# Minibinder mutations against the KfrA N-terminal DNA-binding domain-containing protein

The target is a KfrA N-terminal DNA-binding domain-containing protein from Pseudomonadota.

Target sequence: MTSKTDVLIPEGLHNYAKSRSSNFVTKLREEMMVIEGEIEHNEGLYPFNSGRLTKAELCRRAGVDDKTLQNPTHKSSTNKMVDDWLERVKRHVAQGRTVVRRAVTERAEHWKQEHDRIGNAYALSELEHNERMVELEKLKGENAKLKQEIDELREMLGHAEGKNIISIRPKGN

Starting binder sequence: MSYREEYERLKREFEEYFREYERLQREVEDDDPFVFELLMKFRYYEREFRRLAREMERLLERRRRQ

Modelled complex:
């Protein structure tokens, strides 16, 4: 007995079933595009569900029931499309992980070199600063010594002028 | 905090993060199914390296002006 693949369904009911099935696929495809964009913006990584992208995750995000993929209408068509998409995206994410890890290693080498460069610049700056501080203390000491010498000379001049002042008042009476 | 103490603190923080980064690099497999969290840690360390390098550079610039 051959299967009746052309079961007599009223035209309106057939169009309704086709529309519902088309909406299901449309929602999945739209969400696939959103997810691909998110991966692109996150350097090849899926940024949700702890990095796990599954059929259940796709369906949850698309607002559809993942059990619908097992219906006879979808099992060999839409479900295969989803499987193929997941395999492709999972390969892309795996390749992205390797590329990002390699790039991060290269950037870490850069930051290590920058750290060494800045450390060397700091060491040189420290030497220069210490040299300036030593010279400053030397100059402060010389200044204090010169100031003391000036004060001593001023006392000598005052003492000498006191001895040399000619009195203008006669003694004696 | 003295200028030298501030520099030594920044240097210690950088070296600590870099050691942890190297340890993480040795432990991560390329096809790890939980790569998202591991790459978030790599991105965190990169942000910290950049932040620390900028802070150290600003410290040097402040000293040149004095």
């Amino acid at each position: 007995m051959t299967s009746k693949t052309d079961v007599l369904i009223p035209e309106g009911l057939h169009n309704y079933a086709k529309s519902r099935s088309s909406n299901f696929v449309t929602k999945l495809r739209e969400e696939m595009m959103v997810i691909e964009g998110e991966i692109e913006h996150n350097e090849g990584l899926y940024p949700f569900n702890s990095g796990r992208l599954t059929k259940a995750e796709l369906c949850r995000r698309a607002g559809v029931d993942d059990k619908t993929l097992q219906n006879p209408t979808h099992k060999s068509s839409t479900n295969k499309m989803v499987d193929d998409w997941l395999e492709r995206v999972k390969r892309h994410v795996a390749q992205g992980r390797t590329v990002v890890r390699r790039a991060v290693t290269e950037r870490a080498e850069h930051w290590k070199q920058e750290h060494d460069r800045i450390g060397n610049a700091y060491a040189l700056s420290e030497l220069e600063h210490n040299e300036r501080m030593v010279e400053l203390e030397k100059l402060k000491g010389e200044n204090a010594k010169l100031k003391q010498e000036i004060d001593e000379l001023r006392e000598m001049l005052g003492h000498a002028e006191g001895k040399n002042i000619i009195s203008i008042r006669p003694k004696g009476n | 905090m003295s200028y030298r103490e501030e520099y030594e603190r920044l240097k210690r923080e950088f070296e600590e993060y870099f050691r942890e980064y190297e340890r993480l690099q040795r432990e991560v497999e390329d096809d790890d199914p939980f790569v998202f969290e591991l790459l978030m840690k790599f991105r965190y360390y990169e942000r910290e390296f950049r932040r620390l390098a900028r802070e150290m550079e600003r410290l040097l610039e402040r000293r040149r002006r004095q």

All structures and binding outcomes described here are computed predictions, and none comes from an experiment.

## The helix ends and the connecting loop

With Val28Asn and Arg63Asp together, predicted binding is much weaker. In the starting binder, Val28 of helix 1 hydrogen-bonds through its backbone to target Arg101, while Arg63 of helix 2 forms a salt bridge with target Glu126 and lies against His129. An aspartate could repel Glu126, but the mutant has no reliable placement on the target, and the two effects cannot be separated.

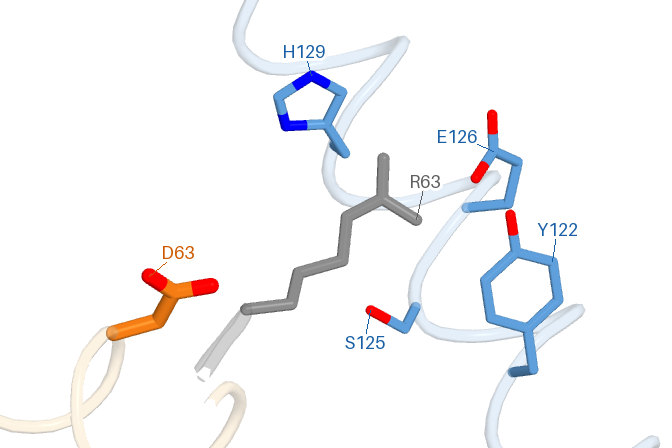
Arg63Asp is overlaid on the parent's pose near target Glu126 and His129, with the old side chain gray, the new one orange and target residues blue. Here and below, any dashes link polar atoms that lie close in one sampled model; the text counts only contacts that most of the models share.

The pair Tyr7Val and Asp31Trp is predicted to be very harmful. Tyr7 of helix 1 covers target Gly119, and loop residue Asp31 only grazes target Arg97. Valine may be too short to reach the glycine, or tryptophan too bulky for the loop; the mutant's binding mode is too uncertain to say.

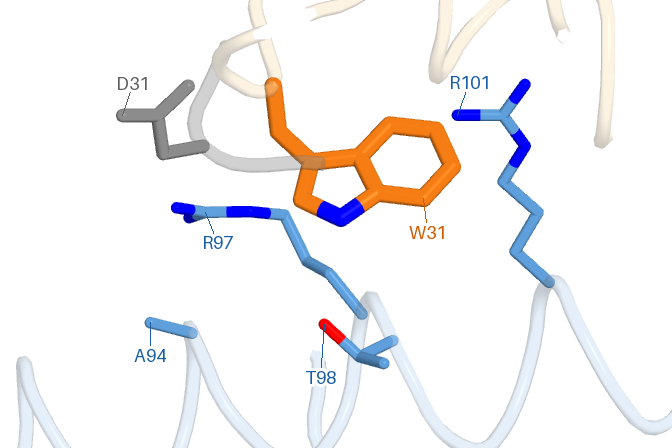
Asp31Trp is overlaid on the parent's pose near target Arg97 and Arg101.

## Along the two helices

Leu60Lys weakens predicted binding. The helix 2 leucine rests against target Ala121, and with lysine the binder no longer settles into a dependable position. A charged amine is probably a poor partner for this nonpolar patch.

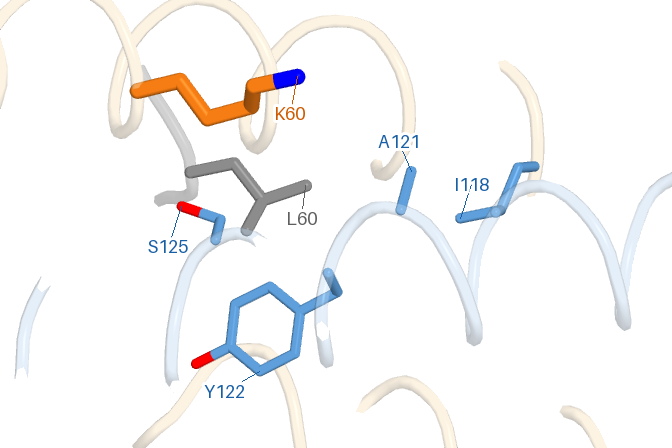
Leu60Lys is shown with target Ile118, Ala121 and Tyr122.

Predicted binding is far weaker for the mutant carrying Tyr21Arg and Phe34Tyr. Tyr21 of helix 1 lies on target Val104, whereas loop residue Phe34 has no consistent partner. Replacing a ring with a positive charge on this arginine-rich target helix could be costly, although neither mutation is isolated and the resulting complex is uncertain.

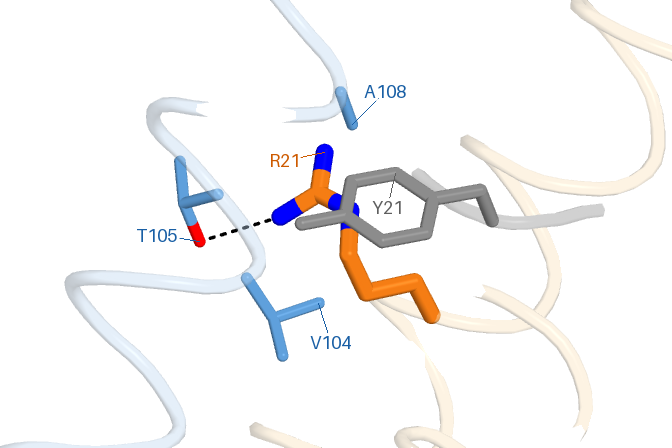
Tyr21Arg is shown with target Val104, Thr105 and Ala108.

Glu15Ala is predicted to be harmful. Glu15, in helix 1, makes no lasting contact with the target in the parent sequence, and the mutant cannot be placed reliably. The contacts do not explain this loss.

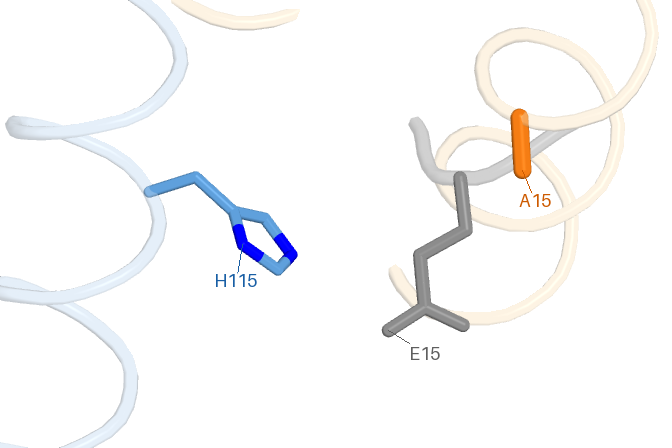
Glu15Ala is overlaid on the parent's pose beside target His115.

Combining Asp30Glu with Ala53Leu gives weaker predicted binding. Asp30, at the end of helix 1, forms a salt bridge with target Arg101 and a backbone hydrogen bond with Arg97, while Ala53 of helix 2 just brushes target Ile118. Both replacements are longer and might disturb the fit, but no trustworthy arrangement emerges to confirm this.

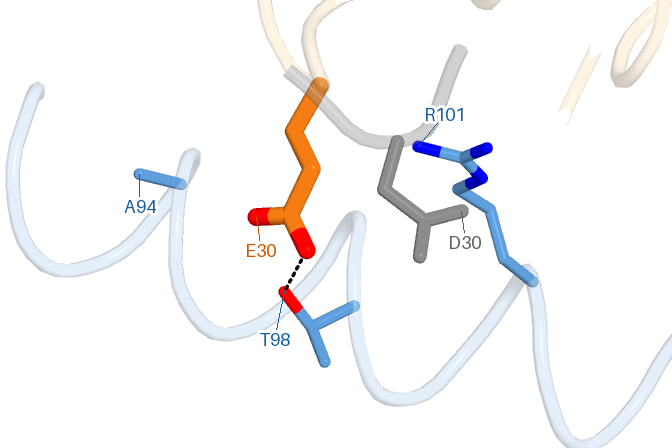
Asp30Glu is shown with target Ala94, Thr98 and Arg101.

For Tyr17Asn with Ala53Val, predicted binding is stronger. Position 17 of helix 1 stays clear of the target with either residue. Val53 reaches target Trp111, plausibly filling space that alanine leaves open, though its share of the gain is unknown. Binder Tyr3 and Glu15 also gain hydrogen bonds to target Ser125 and His115, respectively, while binder Phe36 leaves target Ser50. This mutant becomes the parent sequence.

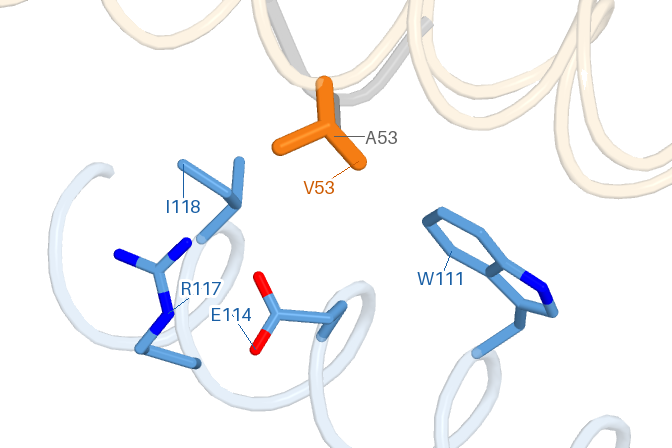
Ala53Val is shown with target Trp111, Glu114, Arg117 and Ile118.

Tyr7Phe is predicted to be harmful. In the current parent, Tyr7 lies against target Tyr122; without the hydroxyl, the ring meets target His115 and Ile118 instead. The hydrogen bonds from binder Tyr3 and Glu15 disappear, and binder Phe14 loses His115. Helix 1 appears to shift, and its new contacts seem not to compensate.

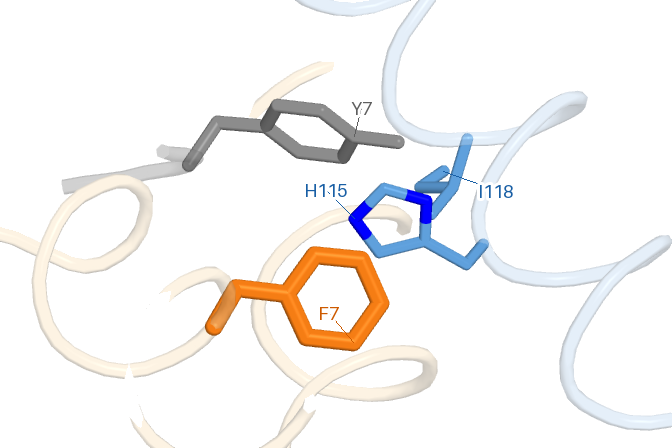
Tyr7Phe is shown with target His115 and Ile118, with the old binder overlaid on the new pose.

## The aromatic contacts and the region around the loop

Together, Phe14Arg and Phe36Val greatly weaken predicted binding. Phe14 of helix 1 sits against target Trp111 and His115, and Phe36, early in helix 2, covers the target loop at Leu45, Tyr46 and Pro47. The mutant has no well-defined position, perhaps because it gives up aromatic packing at two separate sites.

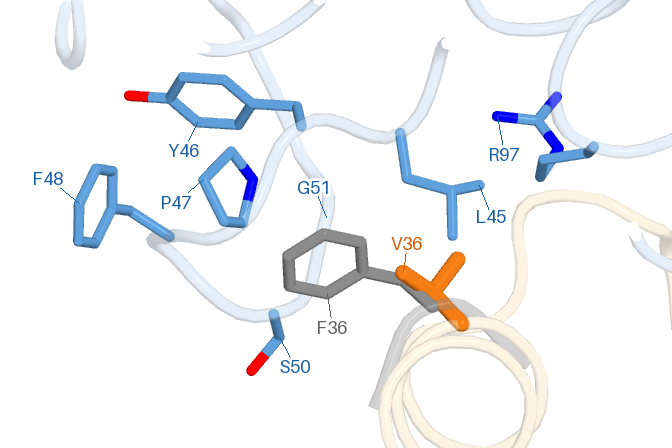
Phe36Val is shown with the target loop that includes Leu45, Tyr46, Pro47 and Gly51.

The single mutation Val28Gln is predicted to be very harmful. Val28 leans on target Arg101, whereas glutamine finds no regular partner. Binder Gln25 also loses target Val104 and Thr105, and binder Phe36 trades target Leu45 for Ser50. A compact nonpolar side chain may help seat this end of helix 1 against the arginine's hydrocarbon stem.

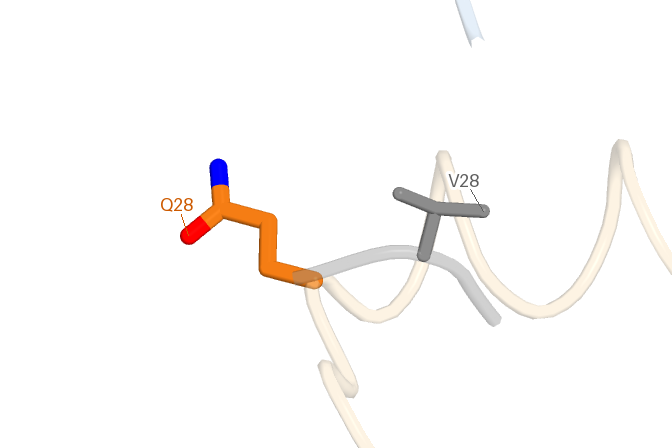
Val28Gln is shown with the old binder overlaid on the new pose and no target residue near enough to draw.

Predicted binding is much weaker with Phe36Ile and Val53Thr. Isoleucine offers less surface than phenylalanine to target Leu45, Tyr46 and Pro47, and threonine puts a hydroxyl where valine meets target Trp111. Either could loosen the nonpolar packing, but the modelled complex is too doubtful to distinguish them.

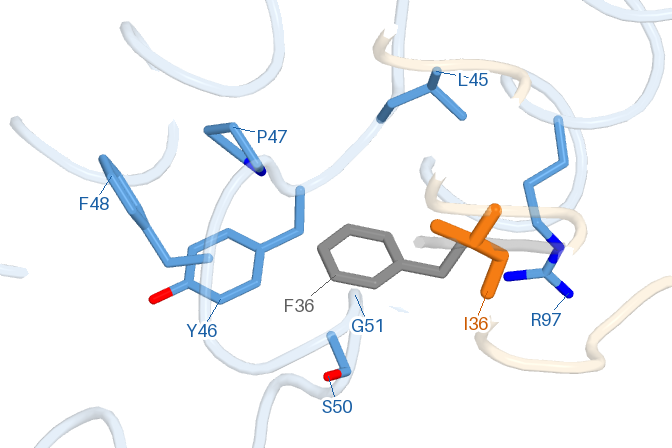
Phe36Ile is shown with the target loop that includes Leu45, Tyr46 and Pro47.

The mutant with Arg4Met and Phe36Val has weaker predicted binding. Arg4 of helix 1 only skims target Tyr122 and Glu126, while methionine settles against Tyr122, as do binder Met56 and Leu59. However, Val36 touches target Gly51 in place of Leu45, Tyr46 and Pro47, and binder Tyr3 loses its hydrogen bond to target Ser125. The added packing apparently fails to offset these losses.

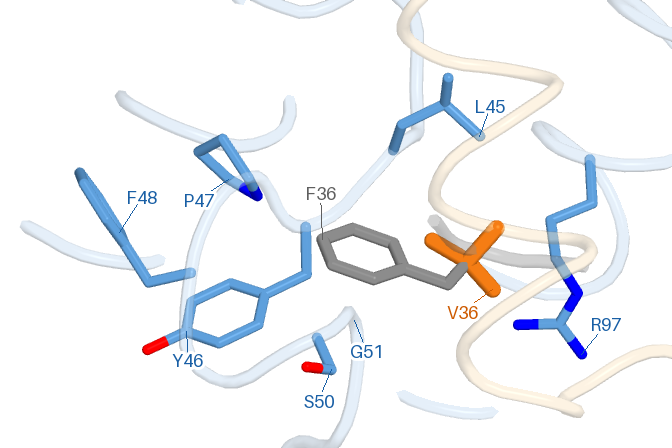
Phe36Val is shown with target Leu45, Tyr46, Pro47 and Gly51.

Val28Ile paired with Phe49Tyr is predicted to be highly harmful. Val28 contacts target Arg101, and Phe49 of helix 2 contacts target Trp111. The mutations add only a carbon and a hydroxyl, yet the binder's placement becomes unreliable. One of these sites may have little room to spare.

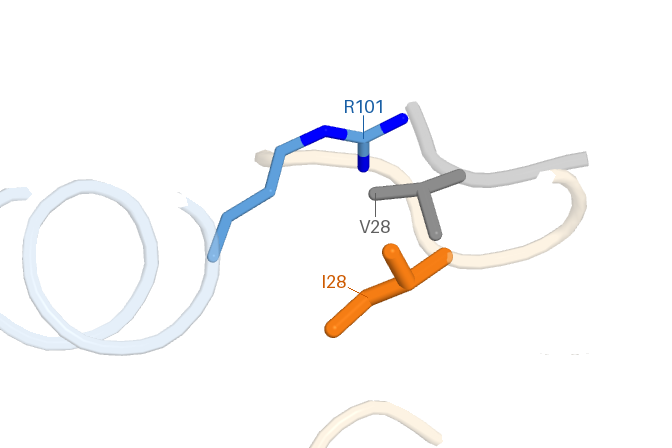
Val28Ile is shown beside target Arg101.

Tyr7Phe together with Pro33Phe strengthens predicted binding. This time Phe7 keeps target Tyr122 and adds Ile118. Binder Glu8 and Arg4 gain hydrogen bonds to target Tyr122 and Asn130, respectively, while those from binder Tyr3 and Glu15 are lost. In the loop, Pro33 grazes target Ser50, but Phe33 has no persistent contact. Since Tyr7Phe alone is unfavorable in the same parent, the gain depends on Pro33Phe, possibly because removing proline lets the loop and helices adjust. Both mutations enter the parent sequence.

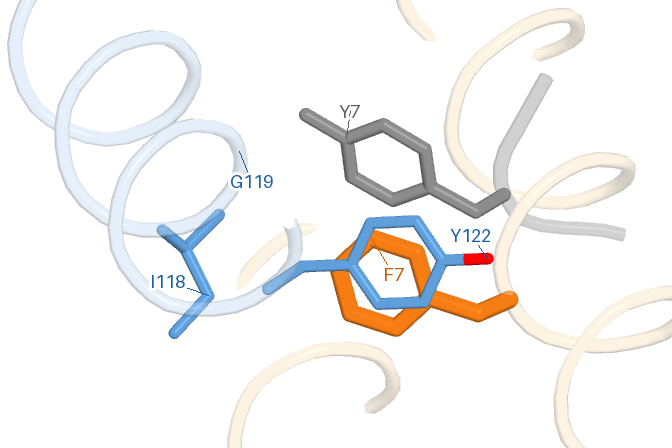
Tyr7Phe is shown with target Ile118, Gly119 and Tyr122.

## Polar contacts and the face of helix 2

Glu8Asp is predicted to be harmless, with no clear benefit. Glu8 of helix 1 hydrogen-bonds to target Tyr122, which the shorter aspartate hardly reaches. The bond from binder Arg4 to target Asn130 also goes, but new ones from binder Lys11 and Glu15 to target His115 may compensate. The parent sequence is retained.

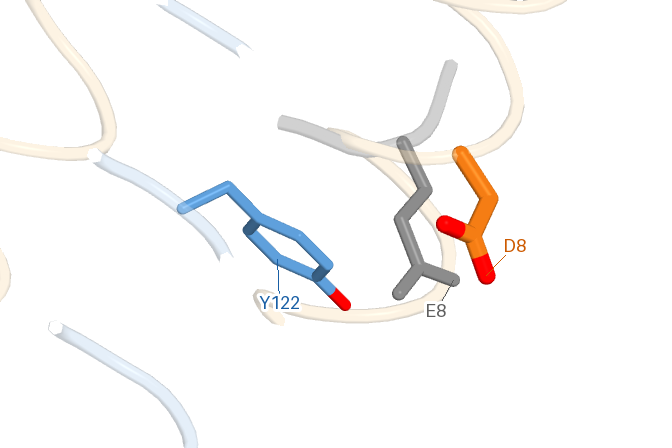
Glu8Asp is shown beside target Tyr122.

Predicted binding is essentially unchanged by Arg43Lys with Phe49Gln. In helix 2, lysine preserves the salt bridge from binder position 43 to target Glu43, and Gln49 still lies against target Trp111. Binder Tyr3 and Glu15 regain their hydrogen bonds, while binder Val53 loses Trp111, among other exchanges that seem to balance. Neither mutation is carried forward.

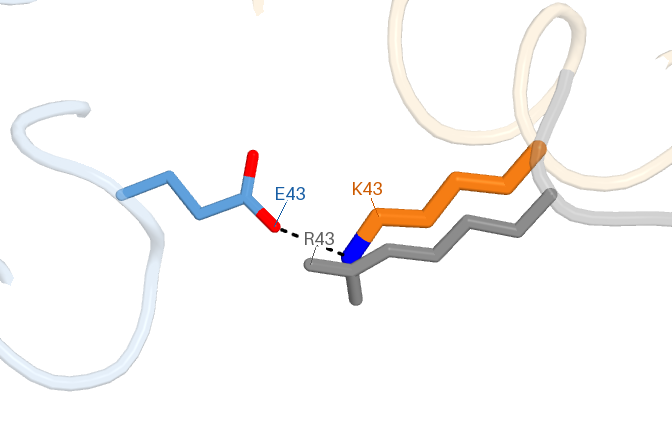
Arg43Lys is shown beside target Glu43.

Phe36Tyr and Met56Asp in combination make predicted binding far weaker. Phe36 now lies against target Asn42, Leu45 and Pro47, and Met56 of helix 2 against target His115 and Ile118. A carboxylate beside isoleucine is a likely liability, and the tyrosine hydroxyl could add to it, but the mutant yields no credible complex to inspect.

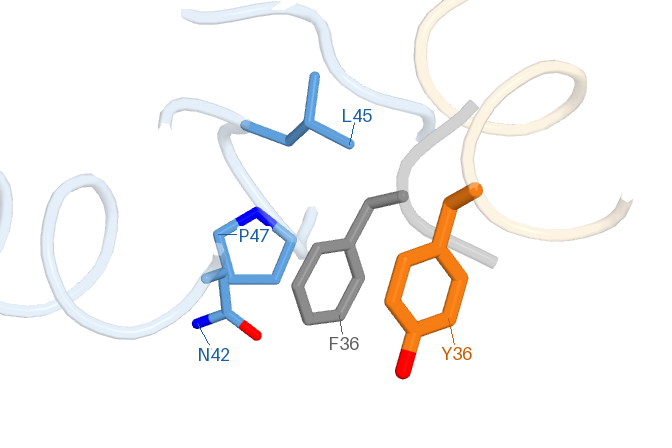
Phe36Tyr is shown with target Asn42, Leu45 and Pro47.

Phe42Met is predicted to be helpful. The helix 2 phenylalanine touches target Val104, Arg107 and Ala108, whereas methionine keeps only Val104. Hydrogen bonds form from binder Tyr3 to target Ser125 and from binder Lys11 and Glu15 to target His115, although binder Tyr21 leaves Val104 and binder Arg4 leaves target Asn130. The slimmer, flexible side chain may let the helices sit more comfortably along the target. This mutant becomes the parent sequence.

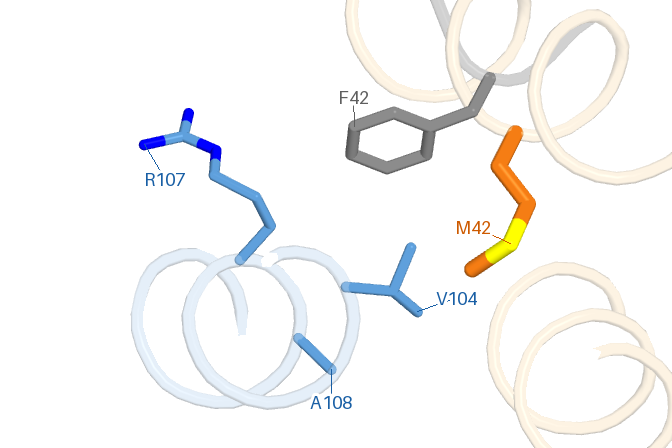
Phe42Met is shown with target Val104, Arg107 and Ala108.

## The interface as a whole

The best design overall carries Tyr7Phe, Tyr17Asn, Pro33Phe, Phe42Met and Ala53Val. Its predicted binding is much stronger than that of the starting binder, and its interface is modelled with confidence.

Final binder sequence: MSYREEFERLKREFEENFREYERLQREVEDDDFFVFELLMKMRYYEREFRRLVREMERLLERRRRQ

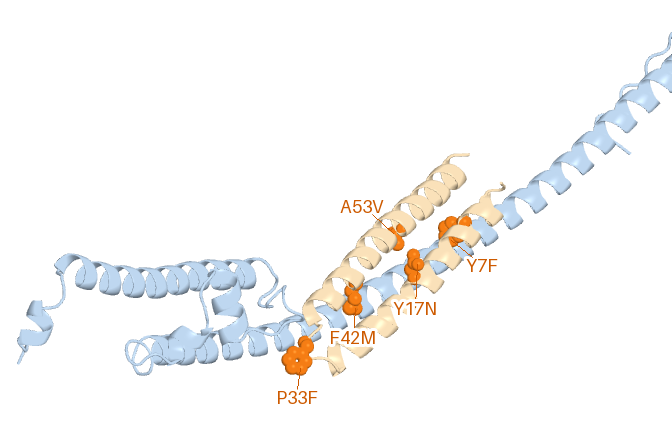
The final complex is shown with the target pale blue, the binder pale orange and the side chains that differ from the start as orange spheres.

The predictions favor a nonpolar strip along the target's long helix. Binder Phe7, Met56 and Leu60 gather around target Ile118, Ala121 and Tyr122, and binder Phe14, Phe18 and Phe49 surround target Trp111. Position 42 prefers methionine to phenylalanine against target Val104, and compact Val28 suits target Arg101. Binder Phe36 covers the target loop at Leu45 and Pro47; every mutant replacing it fares worse, though each also carries a second mutation. Phe7 is favored in combination with Phe33, which meets target Arg52 in the final model, and Val53 is supported only alongside Asn17.

Complementary polar groups border this strip. Binder Asp32 and Glu46 pair with target Arg97, Arg101 and Arg107, and binder Arg4 and Arg43 with target Glu126 and Glu43. Binder Glu15 hydrogen-bonds to target His115, and alanine in its place is unfavorable. Aspartate at binder position 8 is tolerated, as is Lys43 together with Gln49.

The clearest changes to avoid, on these predictions, are lysine at binder position 60 and glutamine at 28. Paired mutations also caution, less directly, against charges at the packed positions 14, 21 and 56, a small side chain at 7, and charge reversal at 63.